Antibody Fv against a GntR family transcriptional regulator from Amycolatopsis

The target is a GntR family transcriptional regulator from Amycolatopsis, and the sequence shown may be a single domain of it. Every structure and every outcome on this page was computed from a model's view of the interface; nothing here was measured, and whether any of these antibodies really binds is unknown. Residues are numbered sequentially along each chain as shown, not by an antibody numbering scheme.

Target sequence: MTRNPAEMVPFEQLADDLRTRIRAGQLAPGDKLPSARELAATQGVAPNTASRALRLLVDEGWATSRGPVGTFVSDSIPEGDEPLTLAAVAQQVADLSRTVADLQRKIEGT

Starting antibody, heavy and light variable domains: VH: QVQLVQSGAELKKPGASVKLSCKASGYTFTYRAISWVKQATGQGLEWIGEINPGKGETYYNEKFKGRATLTADKSTSTAYMELRSLRSEDSAVYFCARLNGFTGFAIWGTGTTVTVSS VL: DIQMTQSPSSLSASVGDRVTITCKASDHIYLNLAWYQQKPGQAPRLLISGDSNLETGVPSRFSGSGTGKDYTLTISSLQPEDFATYYCQQNKDYPYTFGGGTKVEIK

Here is the predicted structure of the unmutated complex.
């Protein structure tokens, strides 16, 4: 369920636009994102707005900061905007159960 | 090197369907969207739609919605555009193209000519 | 939809001339603009992305400028290989849209 854009503050709107471009495949894993200054110029927003949007993408796992080199689209993007299905939830539970079992074996084998 | 190789020319009758192919190479097919663009003879360019081959998400120009279908086959790195209920005004060259980020379409296929005639 | 109005639709020029082509968007596109060159029987060739970013292999006589809704492609000294049709295109919002084209012809 996507929030109405009119209910978002400017940096949330920009972040949502960037997530949409990543999801659409316009921005691919490993791509370098524009700097805050460049993004502000191309998107018509204040530099602080662009900086906050980029920081939000990094915090959410859509992007990775590499310090002065820049910010890059993550190799593994979040899947949180897709509706959960019973099958998807069941698969997540199965994966988690397997991980727990593996961890238990490692602890007992020590 | 990145390439988009398109299928050969098609001759169709009104009311038929056509399915055009666009085989990608030189990059990770599932990472980047592919768009389709129409150009009728002596005319400008018209964007048809776009597919994300990794997730299967599609976006269409409203003018083509209901008649155009975009699909992708990950195993062959091939995007497809099917156009149904063909009319004479569908006679055109159809390009596939790849857009990167905030840039334009830097990579284009060579185009497929579709001719619709009685 | 964001409409792109390109002018002129055609122009005649001589080798060595300075040529300008303009493109106006119906809404702000904030440098989400590309310029293409197309010769008969060929796919479009990307020249410039954004306001002024020249694509690899494109001669420096091509330049772009603009802001908001109004954009210009300039060829500083026209060469014989530059006689072609030029298109602008916005990639701000779906559907992506192209200008109507400008045919640059030999005078």
């Amino acid at each position: 369920m996507t929030r109405n854009p009119a209910e978002m503050v400017p940096f949330e709107q920009l972040a949502d636009d960037l997530r949409t471009r990543i999801r659409a495949g316009q921005l691919a894993p490993g791509d370098k994102l524009p700097s805050a200054r460049e993004l502000a110029a191309t998107q018509g927003v204040a530099p602080n707005t662009a900086s906050r949007a980029l920081r939000l993408l990094v915090d959410e796992g859509w992007a990775t900061s590499r310090g002065p080199v820049g910010t890059f689209v993550s190799d593994s993007i979040p899947e949180g905007d897709e509706p959960l299905t019973l099958a998807a939830v069941a698969q997540q539970v199965a994966d988690l159960s397997r991980t727990v079992a593996d961890l238990q074996r490692k602890i007992e084998g020590t | 090197q990145v390439q988009l190789v398109q299928s050969g020319a098609e001759l169709k009758k009104p009311g038929a369907s056509v399915k055009l192919s666009c085989k990608a190479s030189g990059y990770t097919f599932t990472y980047r969207a592919i768009s389709w663009v129409k150009q009728a003879t002596g005319q400008g360019l018209e964007w048809i739609g776009e597919i994300n081959p990794g997730k299967g998400e599609t976006y269409y120009n409203e003018k083509f919605k209901g008649r155009a279908t975009l699909t992708a086959d990950k195993s062959t790195s091939t995007a497809y555009m099917e156009l149904r209920s063909l009319r004479s005004e569908d006679s055109a060259v159809y390009f596939c193209a790849r857009l990167n980020g905030f840039t334009g379409f830097a990579i284009w296929g060579t185009g497929t000519t579709v001719t619709v005639s009685s | 939809d964001i409409q792109m109005t390109q002018s002129p639709s055609s122009l005649s020029a001589s080798v060595g001339d300075r040529v300008t082509i303009t493109c106006k968007a119906s809404d702000h596109i904030y440098l989400n603009l590309a310029w293409y060159q197309q010769k008969p029987g060929q796919a479009p060739r990307l020249l410039i992305s954004g306001d002024s970013n020249l694509e690899t292999g494109v001669p420096s006589r091509f330049s772009g400028s603009g802001t908001g809704k109004d954009y210009t492609l300039t060829i500083s000294s026209l060469q014989p290989e530059d006689f072609a049709t030029y298109y602008c295109q916005q990639n701000k919002d779906y559907p992506y849209t192209f200008g109507g084209g400008t045919k640059v012809e030999i005078k």

The first design carried the heavy-chain mutation F102P, in CDR-H3. It was predicted to be strongly harmful, so the starting antibody stayed as the template. In the template, heavy-chain Phe102 packed against target Leu18, Arg21, Leu27 and Pro34. The model gave no trustworthy placement for Pro102, so its new contacts cannot be read. A likely reason is that proline has no aromatic ring to fill the space among these largely greasy neighbors.

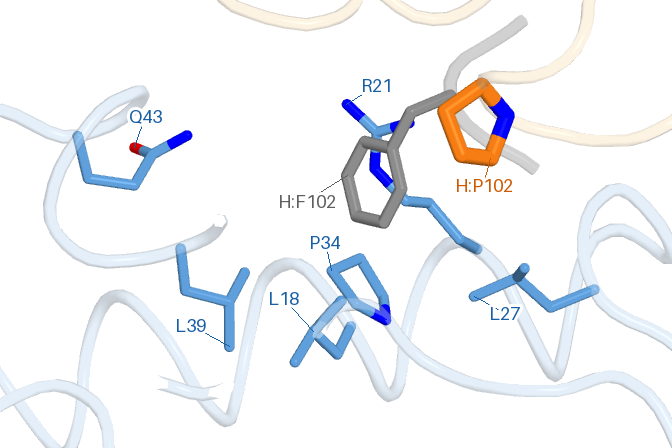
Heavy-chain F102P, with target residues Leu18, Arg21, Leu27 and Pro34 among those drawn; the old side chain is gray, the new one orange and the target's residues blue. Dashes in these pictures mark polar contacts in a single prediction; only those that persist from model to model count as bonds in the text.

Next came three heavy-chain mutations together, Y31M + A33D in CDR-H1 and G101S in CDR-H3. The combination was predicted to be strongly harmful, and the template was unchanged. Before the change, heavy-chain Tyr31 lay against target Pro29, Ala33 packed on Gly25 and shared a backbone-to-backbone hydrogen bond with it, and Gly101 made a similar backbone bond to Gln26. None of the three new residues was placed reliably. Asp33 may have been a burden, since it put a charged group where a small, nonpolar one had fitted, but the design does not separate the three changes.

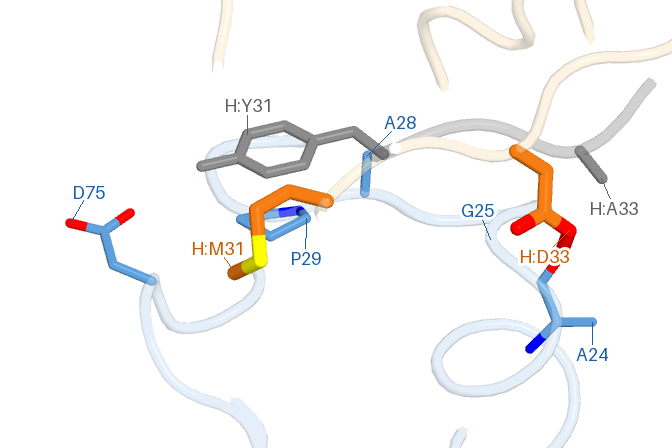
Heavy-chain Y31M and A33D, with target residues Ala24, Gly25, Ala28 and Pro29 among those drawn.

The heavy-chain pair Y31H + F102I revisited two of these positions, one in CDR-H1 and one in CDR-H3. Together they were predicted to be plainly harmful, and the template stayed as it was. Tyr31 had been resting on target Pro29, and Phe102 on Leu18, Arg21, Leu27 and Pro34. Again the model was unsure where the new side chains went. Isoleucine is greasy like phenylalanine but lacks the flat aromatic ring, which may be part of the loss; the share due to His31 is unknown.

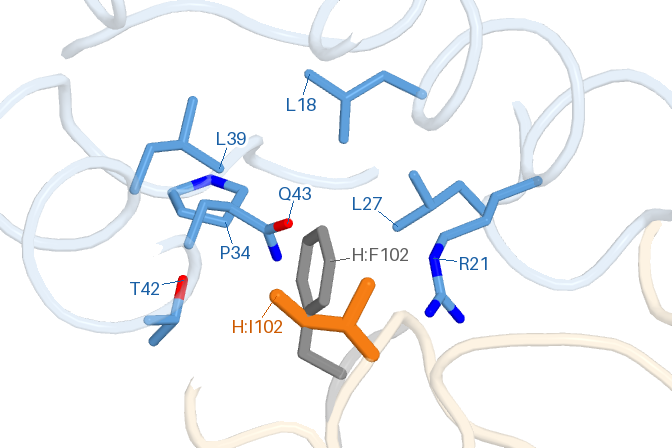
Heavy-chain F102I, with target residues Leu18, Arg21, Leu27 and Pro34 among those drawn.

A single heavy-chain mutation, A33M in CDR-H1, followed. This one was predicted to be strongly harmful and was not kept. Ala33 sat close against target Gly25, held by the backbone hydrogen bond, and the model had no confident position for Met33. Methionine is much larger than alanine, so crowding next to Gly25 is a reasonable inference.

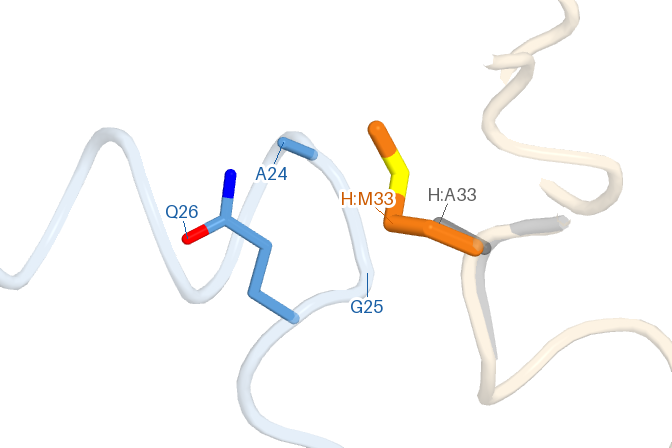
Heavy-chain A33M laid onto the earlier design's pose, with target residues Ala24, Gly25 and Gln26.

Attention then moved to the light chain, with N91W in CDR-L3. The mutation was predicted to be helpful and became part of the template. The contacts do not explain why: Asn91 had only grazed target Arg21, and Trp91 did no more. Elsewhere, heavy-chain Tyr59 lost its packing on target Ala24, and light-chain Leu31 lost its packing on Ala41.

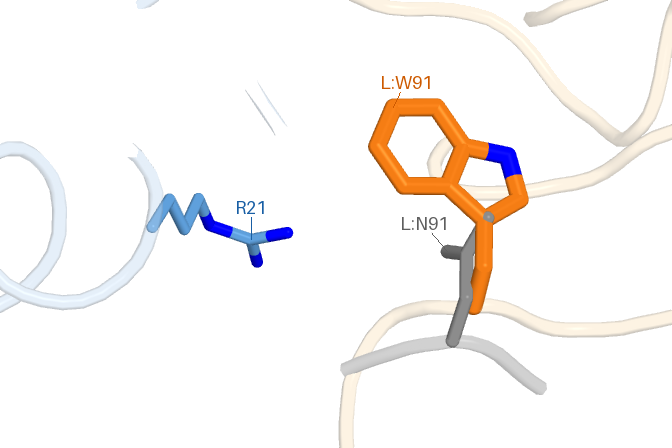
Light-chain N91W, with target residue Arg21.

On that template, heavy-chain Y31N in CDR-H1 was joined with light-chain N32Y in CDR-L1. The pair was predicted to be helpful, and both mutations were carried forward. Heavy-chain Asn31 kept the packing on target Pro29 that Tyr31 had made. The larger change was in the light chain, where Asn32 had only grazed Arg21, while Tyr32 packed on Arg21 and hydrogen-bonded to both Asp17 and Arg21. Tyrosine offers an aromatic ring and a polar hydroxyl, which suits such a polar patch, though the two mutations were not tested apart.

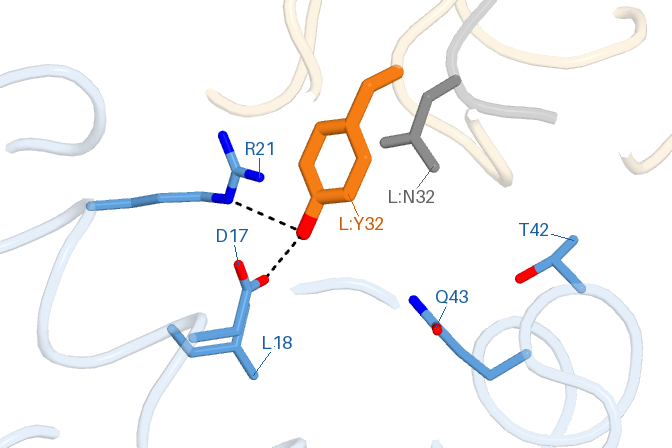
Light-chain N32Y, with target residues Asp17, Leu18, Arg21, Thr42 and Gln43.

Light-chain L31P, also in CDR-L1, was then tried alone. It was predicted to be plainly harmful, and Leu31 stayed in the template. Leu31 packed on target Pro34 and Thr42, whereas Pro31 kept only Thr42. Heavy-chain Gly101 gained a backbone hydrogen bond with Gln26, but that evidently did not compensate. The lost greasy contact with Pro34 may account for the drop.

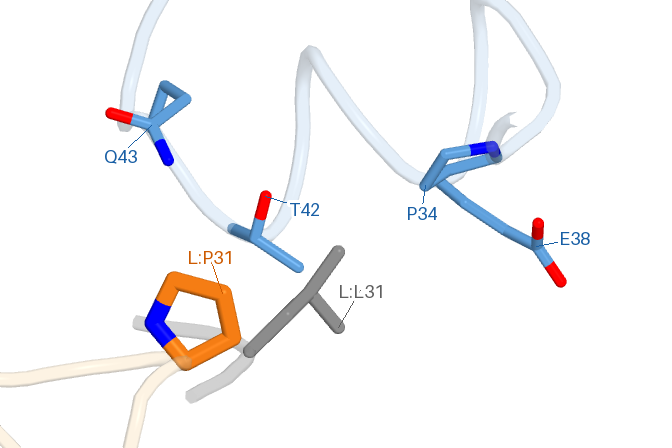
Light-chain L31P, with target residues Pro34, Glu38, Thr42 and Gln43.

The next design paired heavy-chain F102M in CDR-H3 with light-chain Y32P in CDR-L1. It was predicted to be strongly harmful, leaving the template alone. Met102 still packed on target Leu27 and Pro34 but lost Leu18. Pro32 had no steady contact at all, where Tyr32 had packed on Arg21 and bonded to it and to Asp17. Light-chain Tyr30 also came away from Gln43. Proline's side chain cannot hydrogen-bond, so the loss at position 32 is easy to understand, but the two mutations cannot be weighed separately.

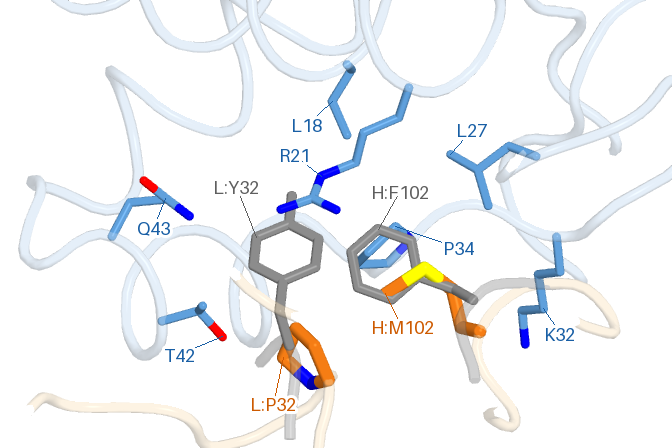
Heavy-chain F102M and light-chain Y32P, with target residues Leu18, Arg21, Leu27 and Pro34 among those drawn.

Two neighboring light-chain mutations in CDR-L1, L31S + Y32Q, were tested together. They were predicted to be plainly harmful and were dropped. Ser31 held on to target Thr42 but lost Pro34, and Gln32 kept a hydrogen bond to Arg21 but lost the one to Asp17 and the packing on Arg21. Both replacements were polar and neither was aromatic or greasy, so a loss of nonpolar contact is a fair guess.

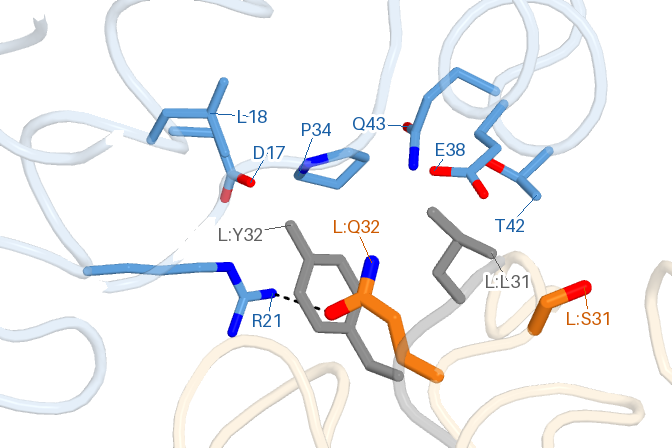
Light-chain L31S and Y32Q, with target residues Asp17, Arg21, Pro34 and Thr42 among those drawn.

Heavy-chain G101L, in CDR-H3, was tried by itself. It was predicted to be strongly harmful, and Gly101 remained. This happened despite new contacts: Gly101 had only brushed target Gln26, Leu27 and Asp31, whereas Leu101 packed on Arg21, Gln26 and Leu27 and made a backbone hydrogen bond with Gln26. On the light chain, Leu31 lost Pro34, and Tyr32 exchanged its hydrogen bond to Arg21 for one to Gln43. Perhaps the bulk of leucine disturbed contacts around it, a reminder that more contacts do not always mean a better prediction.

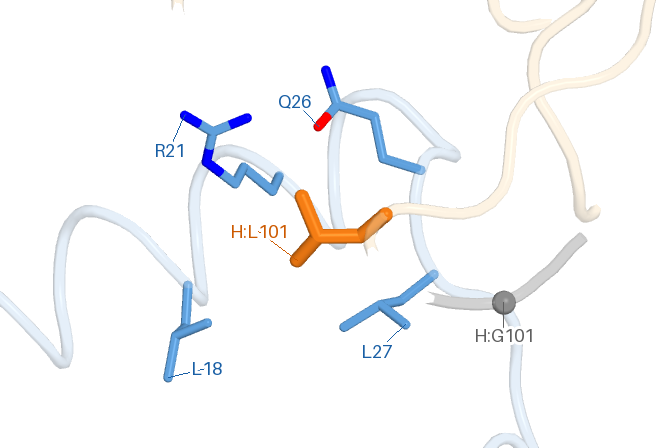
Heavy-chain G101L, with the old binder laid onto the new pose and target residues Leu18, Arg21, Gln26 and Leu27.

A light-chain triple followed, Y30H + L31S in CDR-L1 with Y94D in CDR-L3. The set was predicted to be plainly harmful and was not adopted. His30 still packed on target Gln43 and gained a hydrogen bond to it through its own backbone, but lost Thr42. Ser31 lost Pro34, and Asp94 lost the hydrogen bond that Tyr94 had made to Gln26. Tyr32 also gave up its bond to Arg21, while heavy-chain Glu50 gained one to Gln26. Shorter side chains at 31 and 94 may have reached the target less well, though no single mutation can be blamed.

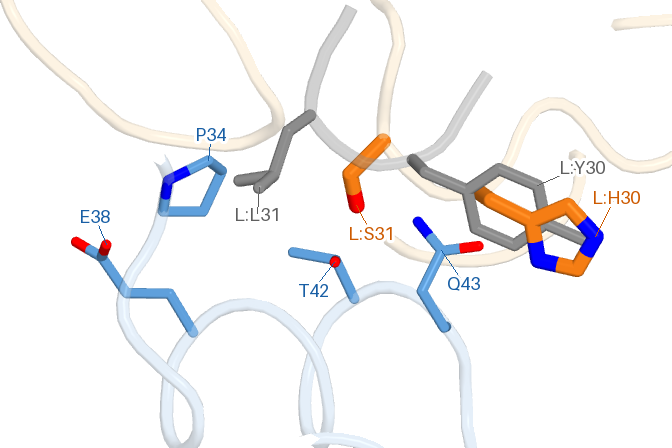
Light-chain Y30H and L31S, with target residues Pro34, Glu38, Thr42 and Gln43.

Three conservative changes were then combined: heavy-chain A33V in CDR-H1, heavy-chain L99V in CDR-H3 and light-chain L31I in CDR-L1. Mild as they look, together they were predicted to be strongly harmful, and the template held. Val33 kept the backbone bond and packing at target Gly25 and added Gln26; Val99 still packed on Gln26; Ile31 kept Pro34 and Thr42 and added Glu38. The losses came nearby, where heavy-chain Asn31 left Pro29 and heavy-chain Asn52 lost both its packing on Ala24 and its hydrogen bond to the backbone of Arg23. The extra size of Val33 may have shifted these neighbors, but that is only an inference.

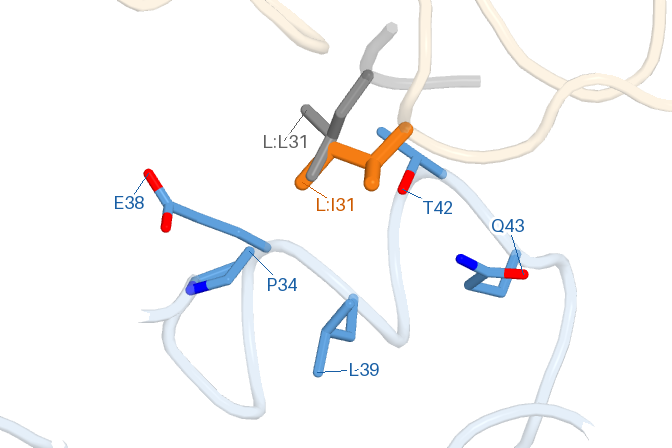
Light-chain L31I, with target residues Pro34, Glu38, Leu39, Thr42 and Gln43.

Another triple joined heavy-chain G101A in CDR-H3 with light-chain Y30N + L31P in CDR-L1. It was predicted to be helpful, and all three mutations entered the template. Ala101 packed on target Arg21, Gln26 and Leu27 and made a backbone hydrogen bond with Gln26. Asn30 swapped the packing of Tyr30 on Thr42 and Gln43 for a hydrogen bond to the backbone of Thr42. Pro31 again lost Pro34, and light-chain Tyr94 lost its bond to Gln26, while Tyr32 added one to Gln43. Since L31P alone had been predicted harmful, the gain probably depended on its partners; alanine at 101 may add contact with little bulk.

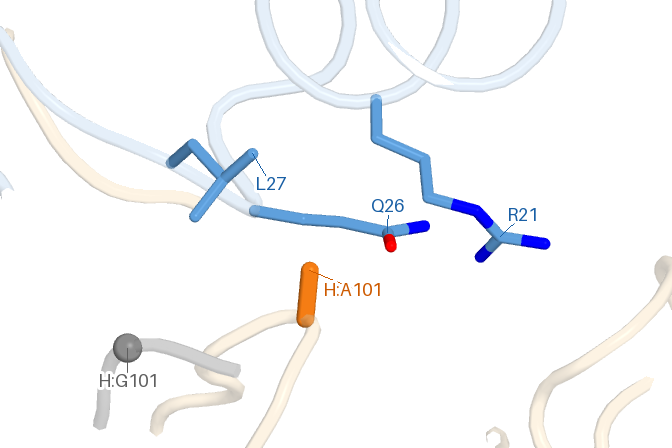
Heavy-chain G101A, with the old binder laid onto the new pose and target residues Arg21, Gln26 and Leu27.

Heavy-chain N31Q in CDR-H1 and light-chain Y32R in CDR-L1 were tested next as a pair. They were predicted to be strongly harmful and were set aside. Gln31 still packed on target Pro29. Tyr32 had bonded to Asp17, Arg21 and Gln43 and packed on Arg21; Arg32 formed a salt bridge with Asp17 but put its positive charge close to that of Arg21. Repulsion between the two is the likeliest cost.

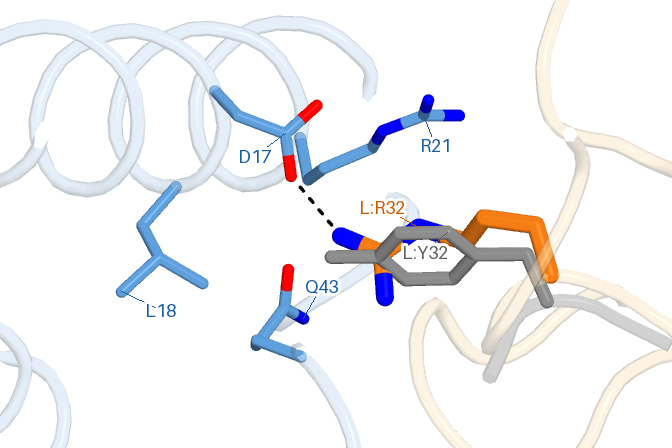
Light-chain Y32R, with target residues Asp17, Leu18, Arg21 and Gln43.

One more triple put heavy-chain F102N in CDR-H3 with light-chain Y32N in CDR-L1 and Y94W in CDR-L3. The result was predicted to be strongly harmful, and the template did not change. Phe102 had packed on target Leu18, Leu27 and Pro34, and Tyr32 had held Asp17, Arg21 and Gln43, while Tyr94 only grazed Ala24 and Gln26. None of the replacements was placed with confidence. Asparagine is small and polar, a poor stand-in for either aromatic residue, though the mutations were not separated.

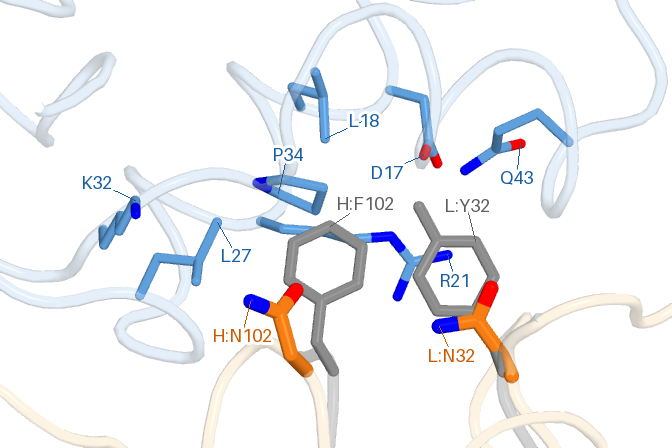
Heavy-chain F102N and light-chain Y32N laid onto the earlier design's pose, with target residues Asp17, Arg21, Leu27 and Pro34 among those drawn.

The best design overall was therefore the one that added G101A, Y30N and L31P to the earlier Y31N, N32Y and N91W. Taken together, these six mutations were predicted to be strongly helpful compared with the starting antibody.

Best design, heavy and light variable domains: VH: QVQLVQSGAELKKPGASVKLSCKASGYTFTNRAISWVKQATGQGLEWIGEINPGKGETYYNEKFKGRATLTADKSTSTAYMELRSLRSEDSAVYFCARLNAFTGFAIWGTGTTVTVSS VL: DIQMTQSPSSLSASVGDRVTITCKASDHINPYLAWYQQKPGQAPRLLISGDSNLETGVPSRFSGSGTGKDYTLTISSLQPEDFATYYCQQWKDYPYTFGGGTKVEIK

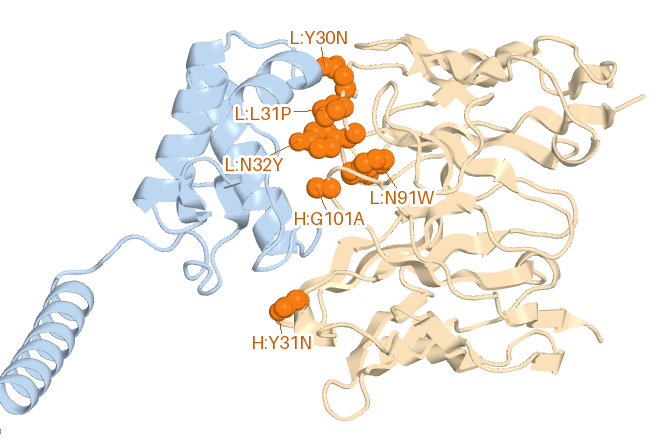
The whole final complex, with the target in pale blue, the binder in pale orange and the side chains that differ from the start as orange spheres.

What the predictions favor for this target is an aromatic anchor on each chain. Heavy-chain position 102 calls for phenylalanine against target Leu18, Leu27 and Pro34; proline alone was strongly harmful, and designs with isoleucine, methionine or asparagine there also lost. Light-chain position 32 favors tyrosine, which can both pack on Arg21 and hydrogen-bond with Asp17, Arg21 and Gln43. Proline, glutamine, arginine and asparagine all appeared in losing designs, always with other mutations, and a positive charge beside Arg21 looks especially unwise.

Heavy-chain position 33 should stay small, as alanine, beside target Gly25: methionine alone was strongly harmful, and aspartate and valine were in designs that failed. Position 101 also seems to want little bulk. Alanine was accepted in company, while leucine alone was not. Heavy-chain position 31 can apparently be asparagine, which keeps the contact with Pro29. Tryptophan at light-chain position 91 was favored for reasons the contacts do not show, and proline at light-chain position 31 was favored only alongside Ala101 and Asn30. Heavy-chain Arg32, in a salt bridge with target Asp31, and Asn52, bonded to the backbone of Arg23, were never varied, so keeping them is the cautious choice.